Substitutions in a nanobody against an HTH cro/C1-type domain-containing protein

The target was an HTH cro/C1-type domain-containing protein: MSKELKIIKAKIKTRLIELDMTQSELAKQVFVAPSVISELLKYGKGSDYVKEKVVDILGIENPWINH

The starting nanobody, numbered sequentially like the target, was: DVQLVESGGGLVQAGGSLRVSCAASGRTSSIDILGWFRQAPGKEREFVAAIYGRDDSTYYADSVKGRFTISRDSAKNTVYLQMNSLKPEDTAVYYCAALPKPSSSYSRGSILKIYWGQGTQVTVSS

In silico complex, binder last:
């Protein structure tokens, strides 16, 4: 819904396409149910640990960090 | 170079309880997350529960919350899954899984190798 969340979602979705990785596979790599990844993308909700693991796996700059 | 060995599977009646165990050996200091997945016939392997090495926090799939408990004896690198109120739908091969800590700077943007055990069968009869 928010502009920031749409940008974050787009970065993650683009990177998944580049890696030929599904959201389900990302969830496996983080050791969470697929719904945890879905909620992260839809609402921006998730623990700092889940967010850190997602950016490590995808190899992107952490989009949740403000300057 | 992490080895995972599951034990404790078996046949149990619906409503019963069972505890499965996973012993980790080898380079266990490199493990970041330990957890359980399961695979029923004709279905994909699905997440069940995890315990995070950083702070021992736990996470469960919705289908097992309130019935299953993951715990760890960190001194022996053994993880347990206590399964209560078992249902026939819980019938599956249960796999222990370990995610290593990322190695140095080269592992970013790569799918990390998940280490898997050989699995232990849990069968819940009605």
């Amino acid at each position: 819904m928010s502009k920031e969340l749409k940008i974050i979602k787009a970065k993650i979705k683009t990177r998944l396409i580049e890696l030929d990785m599904t959201q389900s596979e990302l969830a496996k790599q983080v050791f969470v149910a697929p719904s945890v990844i879905s909620e992260l993308l839809k609402y921006g909700k998730g623990s700092d640990y889940v967010k850190e693991k997602v950016v490590d796996i995808l190899g992107i700059e952490n989009p949740w960090i403000n300057h | 170079d992490v080895q995972l060995v599951e034990s404790g599977g078996g046949l149990v009646q619906a409503g019963g309880s069972l505890r499965v165990s996973c012993a980790a050996s080898g380079r266990t200091s490199s493990i970041d997350i330990l957890g359980w997945f399961r695979q029923a016939p004709g279905k994909e392997r699905e997440f069940v529960a995890a315990i995070y090495g950083r702070d021992d926090s736990t996470y469960y799939a919705d289908s097992v919350k309130g019935r299953f408990t993951i715990s760890r004896d960190s001194a022996k690198n053994t993880v347990y899954l206590q399964m209560n109120s078992l249902k026939p739908e819980d019938t599956a091969v249960y796999y222990c899984a370990a995610l290593p800590k990322p190695s140095s700077s080269y592992s970013r943007g790569s799918i990390l190798k998940i280490y898997w055990g050989q699995g232990t069968q849990v069968t819940v009869s009605s």

Nothing was measured in a laboratory; all structures and effects on binding were predicted by a model.

The first variant, R54T/I114L, was predicted to bind worse than the starting nanobody, which remained the baseline. In CDR2, R54 had formed a salt bridge with target E52 and leaned on target Y49, while I114 in CDR3 had rested against target Q29 and F31. The variant could not be placed reliably on the target, so its contacts were unknown.

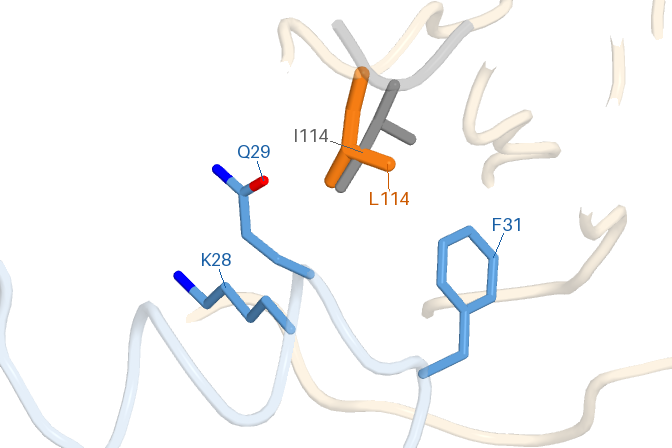
I114L beside target K28, Q29 and F31, with the old side chain gray, the new one orange and target residues blue. Only one of the repeated predictions is pictured each time, with dashes for its possible hydrogen bonds; the description keeps to bonds found in a majority of the models.

With D32Q/A97Y, predicted binding was far worse. D32 in CDR1 had made a salt bridge to target K53 and a hydrogen bond to target Y49, and A97 in CDR3 had touched target F31. Either the lost charge or the added bulk could have hurt, but no dependable model of the complex emerged.

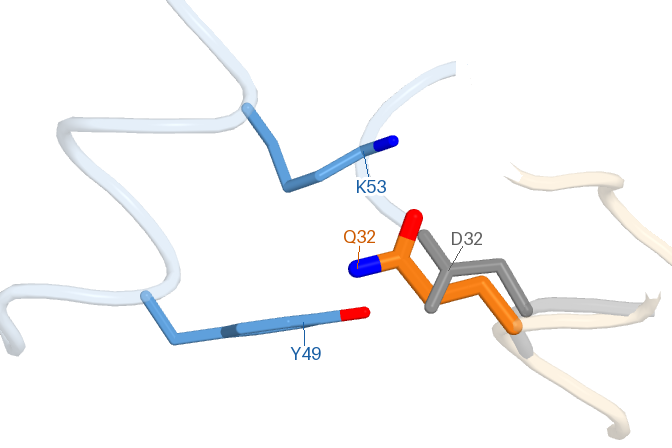
D32Q near target Y49 and K53, with the variant laid onto the earlier design's pose.

I33V/A98I was predicted to bind about as well as the baseline and was not kept. In CDR1, the shorter V33 still met target F31 but no longer reached target Y49, which also lost contact with binder R54. CDR3 position 98 only grazed target F31 with either side chain.

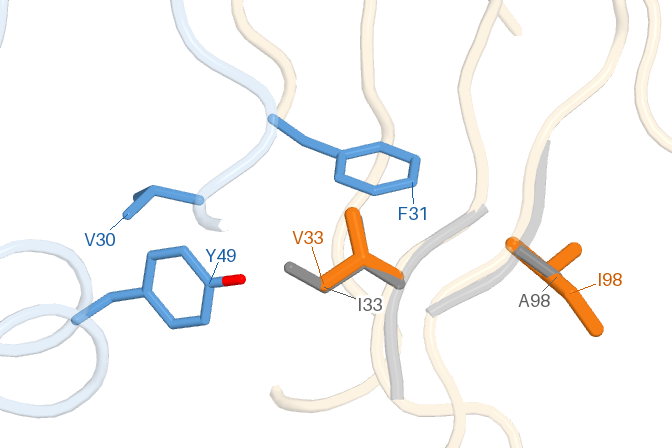
I33V and A98I with target V30, F31 and Y49.

I33N/L34I was predicted to bind better and became the baseline. Binder N33 stayed against target F31 and replaced nonpolar packing on target Y49 with a hydrogen bond, while position 34 remained marginal. In CDR2, Y52 gained packing against target F31 and a hydrogen bond to its backbone, although binder I114 lost contact with that residue.

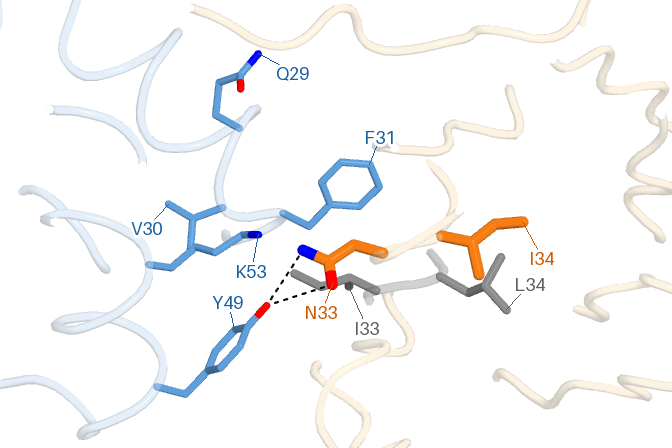
I33N and L34I with target Q29, V30, F31, Y49 and K53.

The reversion N33I, with I34 left in place, gave worse predicted binding. Isoleucine lay against target F31 and K53, but its side chain could not hydrogen-bond to target Y49, and binder Y52 lost its new contacts. This isolated the value of asparagine, probably because an amide can both pack and form hydrogen bonds.

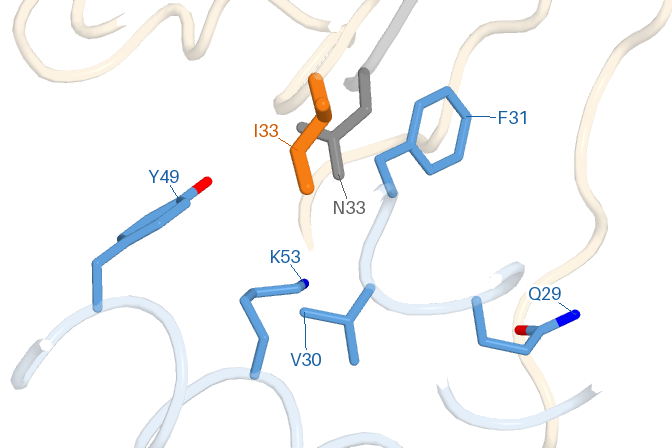
N33I with target Q29, V30, F31, Y49 and K53.

S110T/L112V, in CDR3, left predicted binding essentially unchanged and was set aside. Position 110 still only brushed target I57. Position 112 kept its hydrogen bond to target Q29, which came from the binder's backbone and so needed no particular side chain.

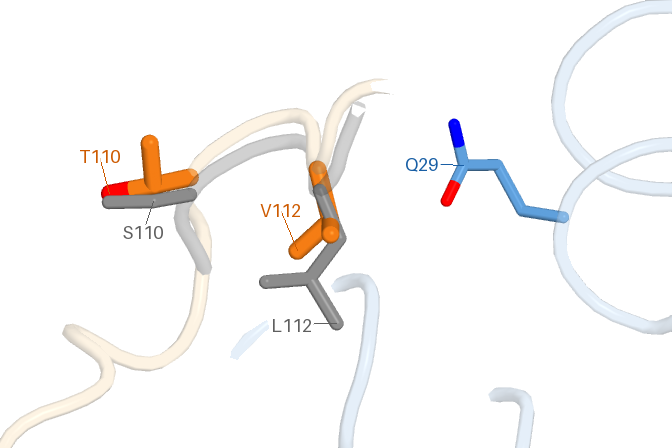
L112V and S110T with target Q29.

At the same positions, S110G/L112R was predicted to bind better and was carried forward. Binder G110 formed a backbone-to-backbone hydrogen bond with target I57, perhaps because glycine let the loop approach closely. Binder R112 kept the bond to target Q29 and added a salt bridge to target D56, despite lying near the positive target K53. Either substitution, or both, could have supplied the gain.

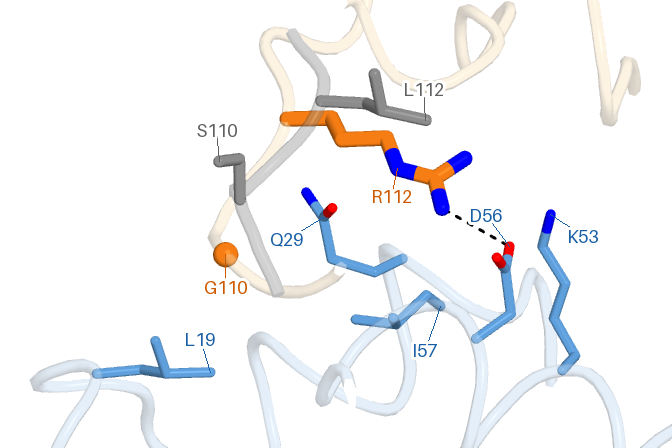
L112R and S110G with target L19, Q29, K53, D56 and I57.

For Y59V/Y106T, the prediction was better binding, making it the new baseline. In the preceding model, Y59 in CDR2 had hydrogen-bonded to target S47 and packed against target Y49 and V50, whereas valine only skimmed the surface. CDR3 position 106 had no stable contact before or after. Binder R112 gained packing on target I57, but the contacts did not clearly explain the result.

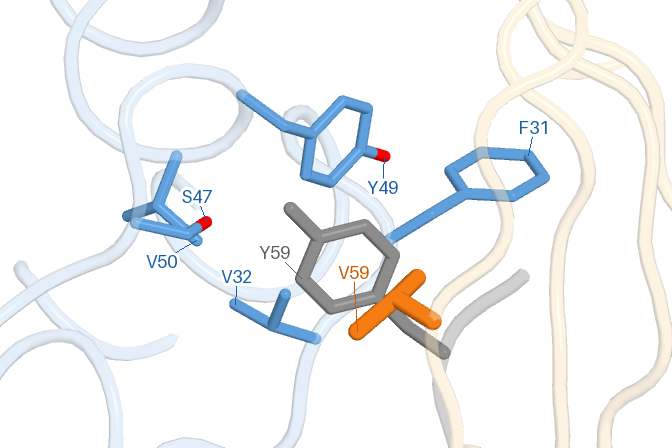
Y59V with target F31, V32, S47, Y49 and V50.

On its own, A97Y was predicted to bind far worse. Tyrosine touched target F31 as alanine had, but framework F37 lost that residue, and binder I114 lost both target K28 and F31. The larger ring probably crowded the pocket that received the target's phenylalanine.

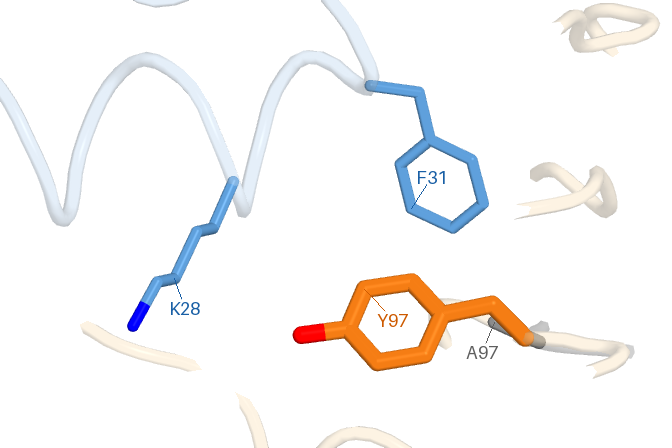
A97Y with target K28 and F31.

Y52Q/R112S made predicted binding far worse. Binder Q52 kept the tyrosine's contact with target Y49 but lost target K53. Binder S112 retained only the backbone bond to target Q29, giving up the salt bridge and hydrogen bond to target D56 and the packing on target I57. Both shorter side chains reached less of the target, and their effects could not be separated.

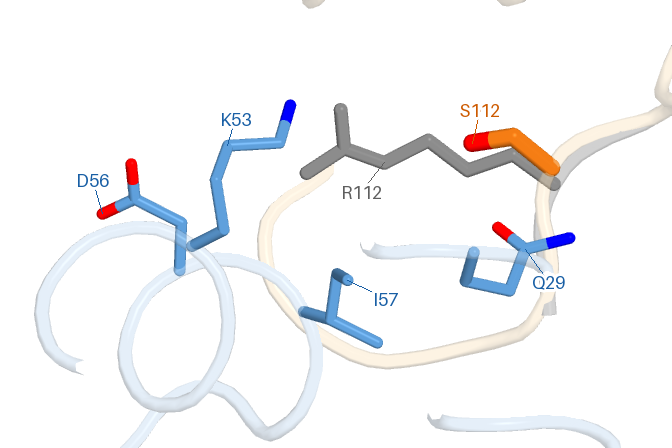
R112S with target Q29, K53, D56 and I57.

G110Q/I114V was also predicted to bind far worse. Binder Q110 lost the backbone bond to target I57, and V114 barely reached target Q29, where isoleucine had covered target K28, Q29 and F31. The backbone of binder R108 also let go of target R15, suggesting that CDR3 had loosened at several points.

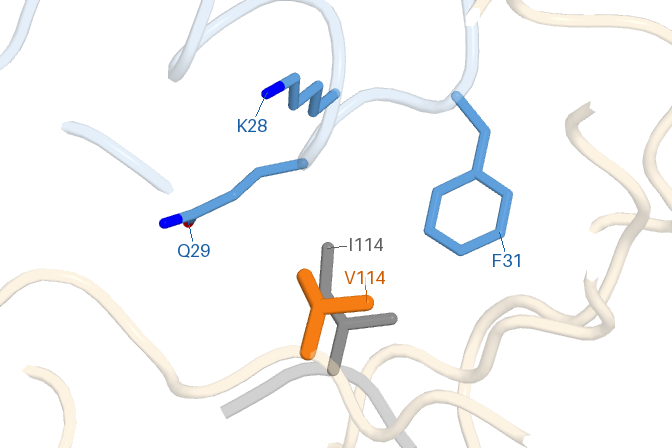
I114V with target K28, Q29 and F31.

For V59I/G110S, the model predicted worse binding. Binder I59 packed more fully than valine against target V32 and Y49, but S110 lost the backbone bond to target I57. Binder G109 took over that bond, and R108 traded target R15 for a salt bridge with target D56. The new contacts apparently did not make up for the old arrangement.

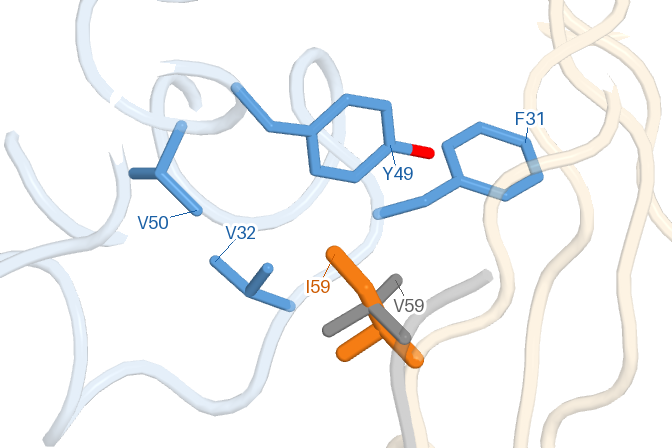
V59I with target F31, V32, Y49 and V50.

D32E/L99F was predicted to bind worse. Binder E32 preserved the salt bridge to target K53, and F99 in CDR3 added target I57 to the leucine's contacts with target Q29 and F31. Binder R112 lost its own packing on I57, so the larger ring may have competed for space, though neither substitution was tested alone.

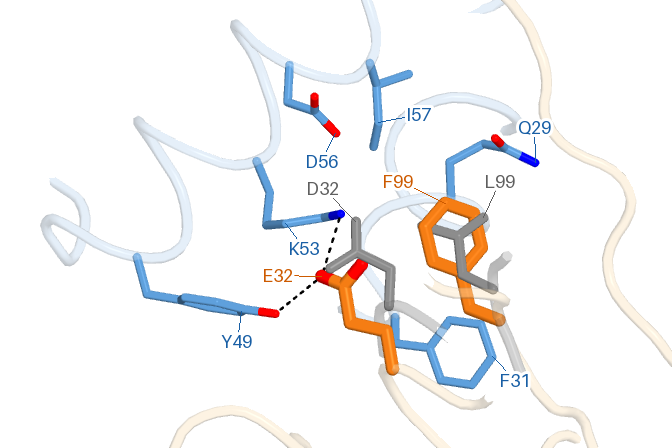
L99F and D32E with target Q29, F31, Y49, K53, D56 and I57.

The single substitution D32P led to far worse predicted binding. Proline made no lasting contact, removing the salt bridge to target K53 along with a possible repulsion from target D56. The lost bridge likely mattered, although proline may also have distorted CDR1.

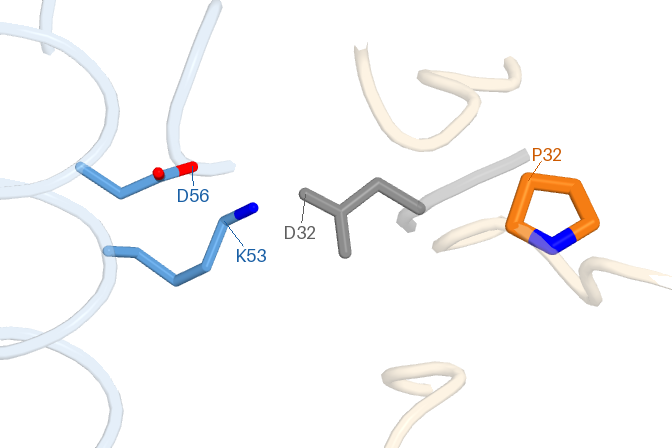
D32P with target K53 and D56.

G110S/K113Y was predicted to bind far worse than the baseline. Serine again lost the backbone bond to target I57, binder R108 shifted from target R15 toward target D56, and binder I111 came away from target E25. CDR3 position 113 made no steady contact as lysine or tyrosine, leaving the size of the drop partly unexplained.

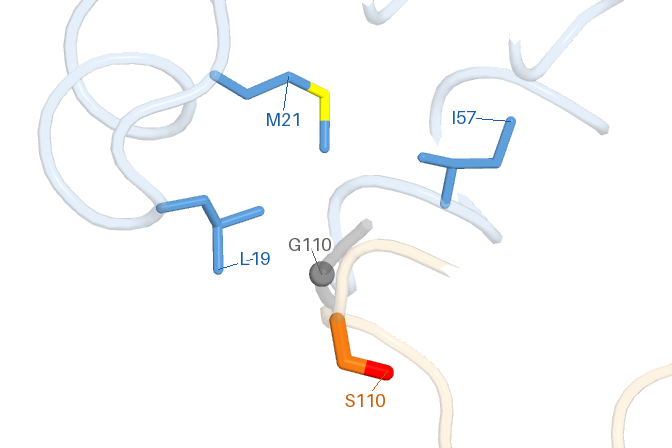
G110S with target L19, M21 and I57.

With N33I/G110S, binding was expected to be worse. Binder I33 added target V30 to the asparagine's contacts with target F31 and K53, while the backbone bond to target I57 passed from binder position 110 to G109. The result agreed with the earlier preference for N33, and every variant replacing G110 had fared worse, though always alongside another substitution.

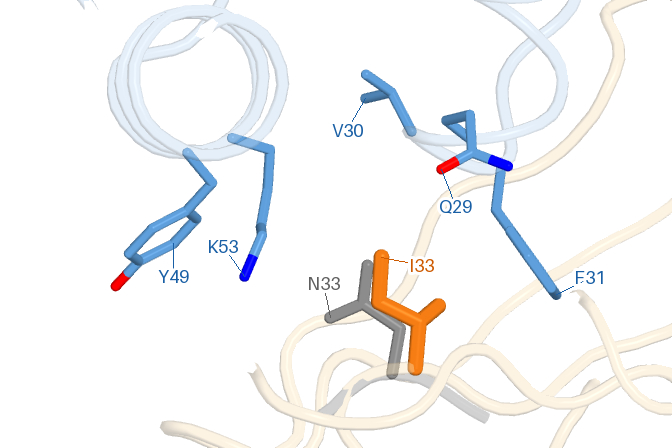
N33I among target Q29, V30, F31, Y49 and K53.

T58L, in CDR2, was predicted to bind better and became the baseline. Threonine had made no stable contact, and leucine only brushed target Y49, so the benefit was probably indirect. Binder N33 gained a hydrogen bond to the backbone of target V30, and binder Y52 gained packing on target V50, although binder D55 now lay near the like-charged target E52.

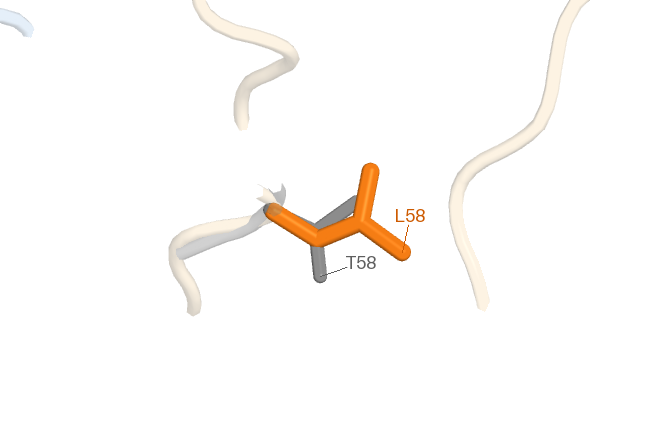
T58L, with no target residue close enough to be drawn.

D55Q/I111E was predicted to bind worse. Q55 in CDR2 removed the like-charge pairing with target E52, but E111 in CDR3 created another with target E25 and lost the isoleucine's packing on target M21. Binder Y52 also lost contacts with target V30, V50 and K53. Any relief at position 55 seemed to be outweighed.

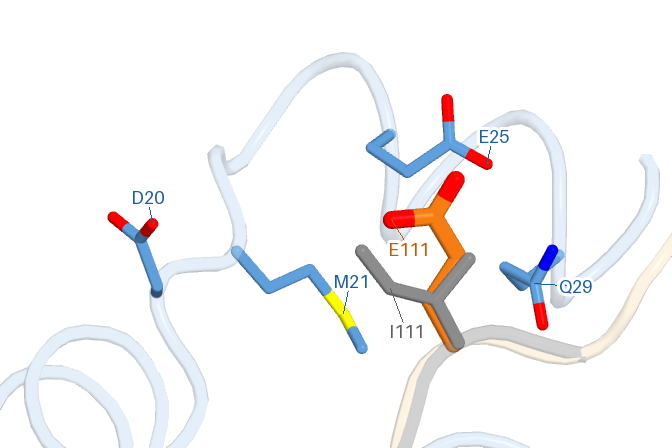
I111E with target D20, M21, E25 and Q29.

The best design overall carried I33N/L34I/T58L/Y59V/Y106T/S110G/L112R. It was predicted to bind far better than the starting nanobody, and its interface was modelled with confidence.

Its sequence was: DVQLVESGGGLVQAGGSLRVSCAASGRTSSIDNIGWFRQAPGKEREFVAAIYGRDDSLVYADSVKGRFTISRDSAKNTVYLQMNSLKPEDTAVYYCAALPKPSSSTSRGGIRKIYWGQGTQVTVSS

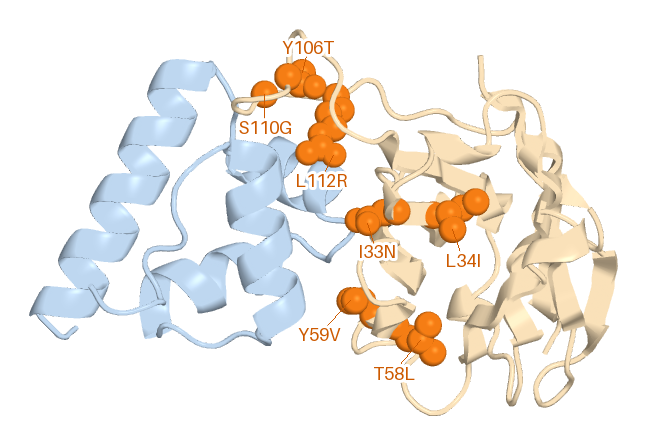
The whole final complex, with the target pale blue, the binder pale orange and side chains that differ from the start as orange spheres.

The predictions favored a binder that surrounded target F31 with framework F37 and F47 and with N33, A50, A97, L99 and I114. Within that pocket, small alanine suited position 97 far better than tyrosine, and polar asparagine suited position 33 better than isoleucine. Nearby, they favored complementary charges, with binder D32 facing target K53, R54 facing target E52 and R112 facing target D56, along with an aromatic binder Y52 across target Y49, V50 and K53. In CDR3, the best designs had glycine at 110, bonded to the backbone of target I57, and a nonpolar I111 against target M21. Leucine at 58 helped with little direct contact.

The predictions argued most directly against a bulky ring at binder position 97, proline at 32 and isoleucine at 33. Paired substitutions also cautioned against replacing G110, shortening Y52, R112 or I114, and placing an acidic side chain beside target E25.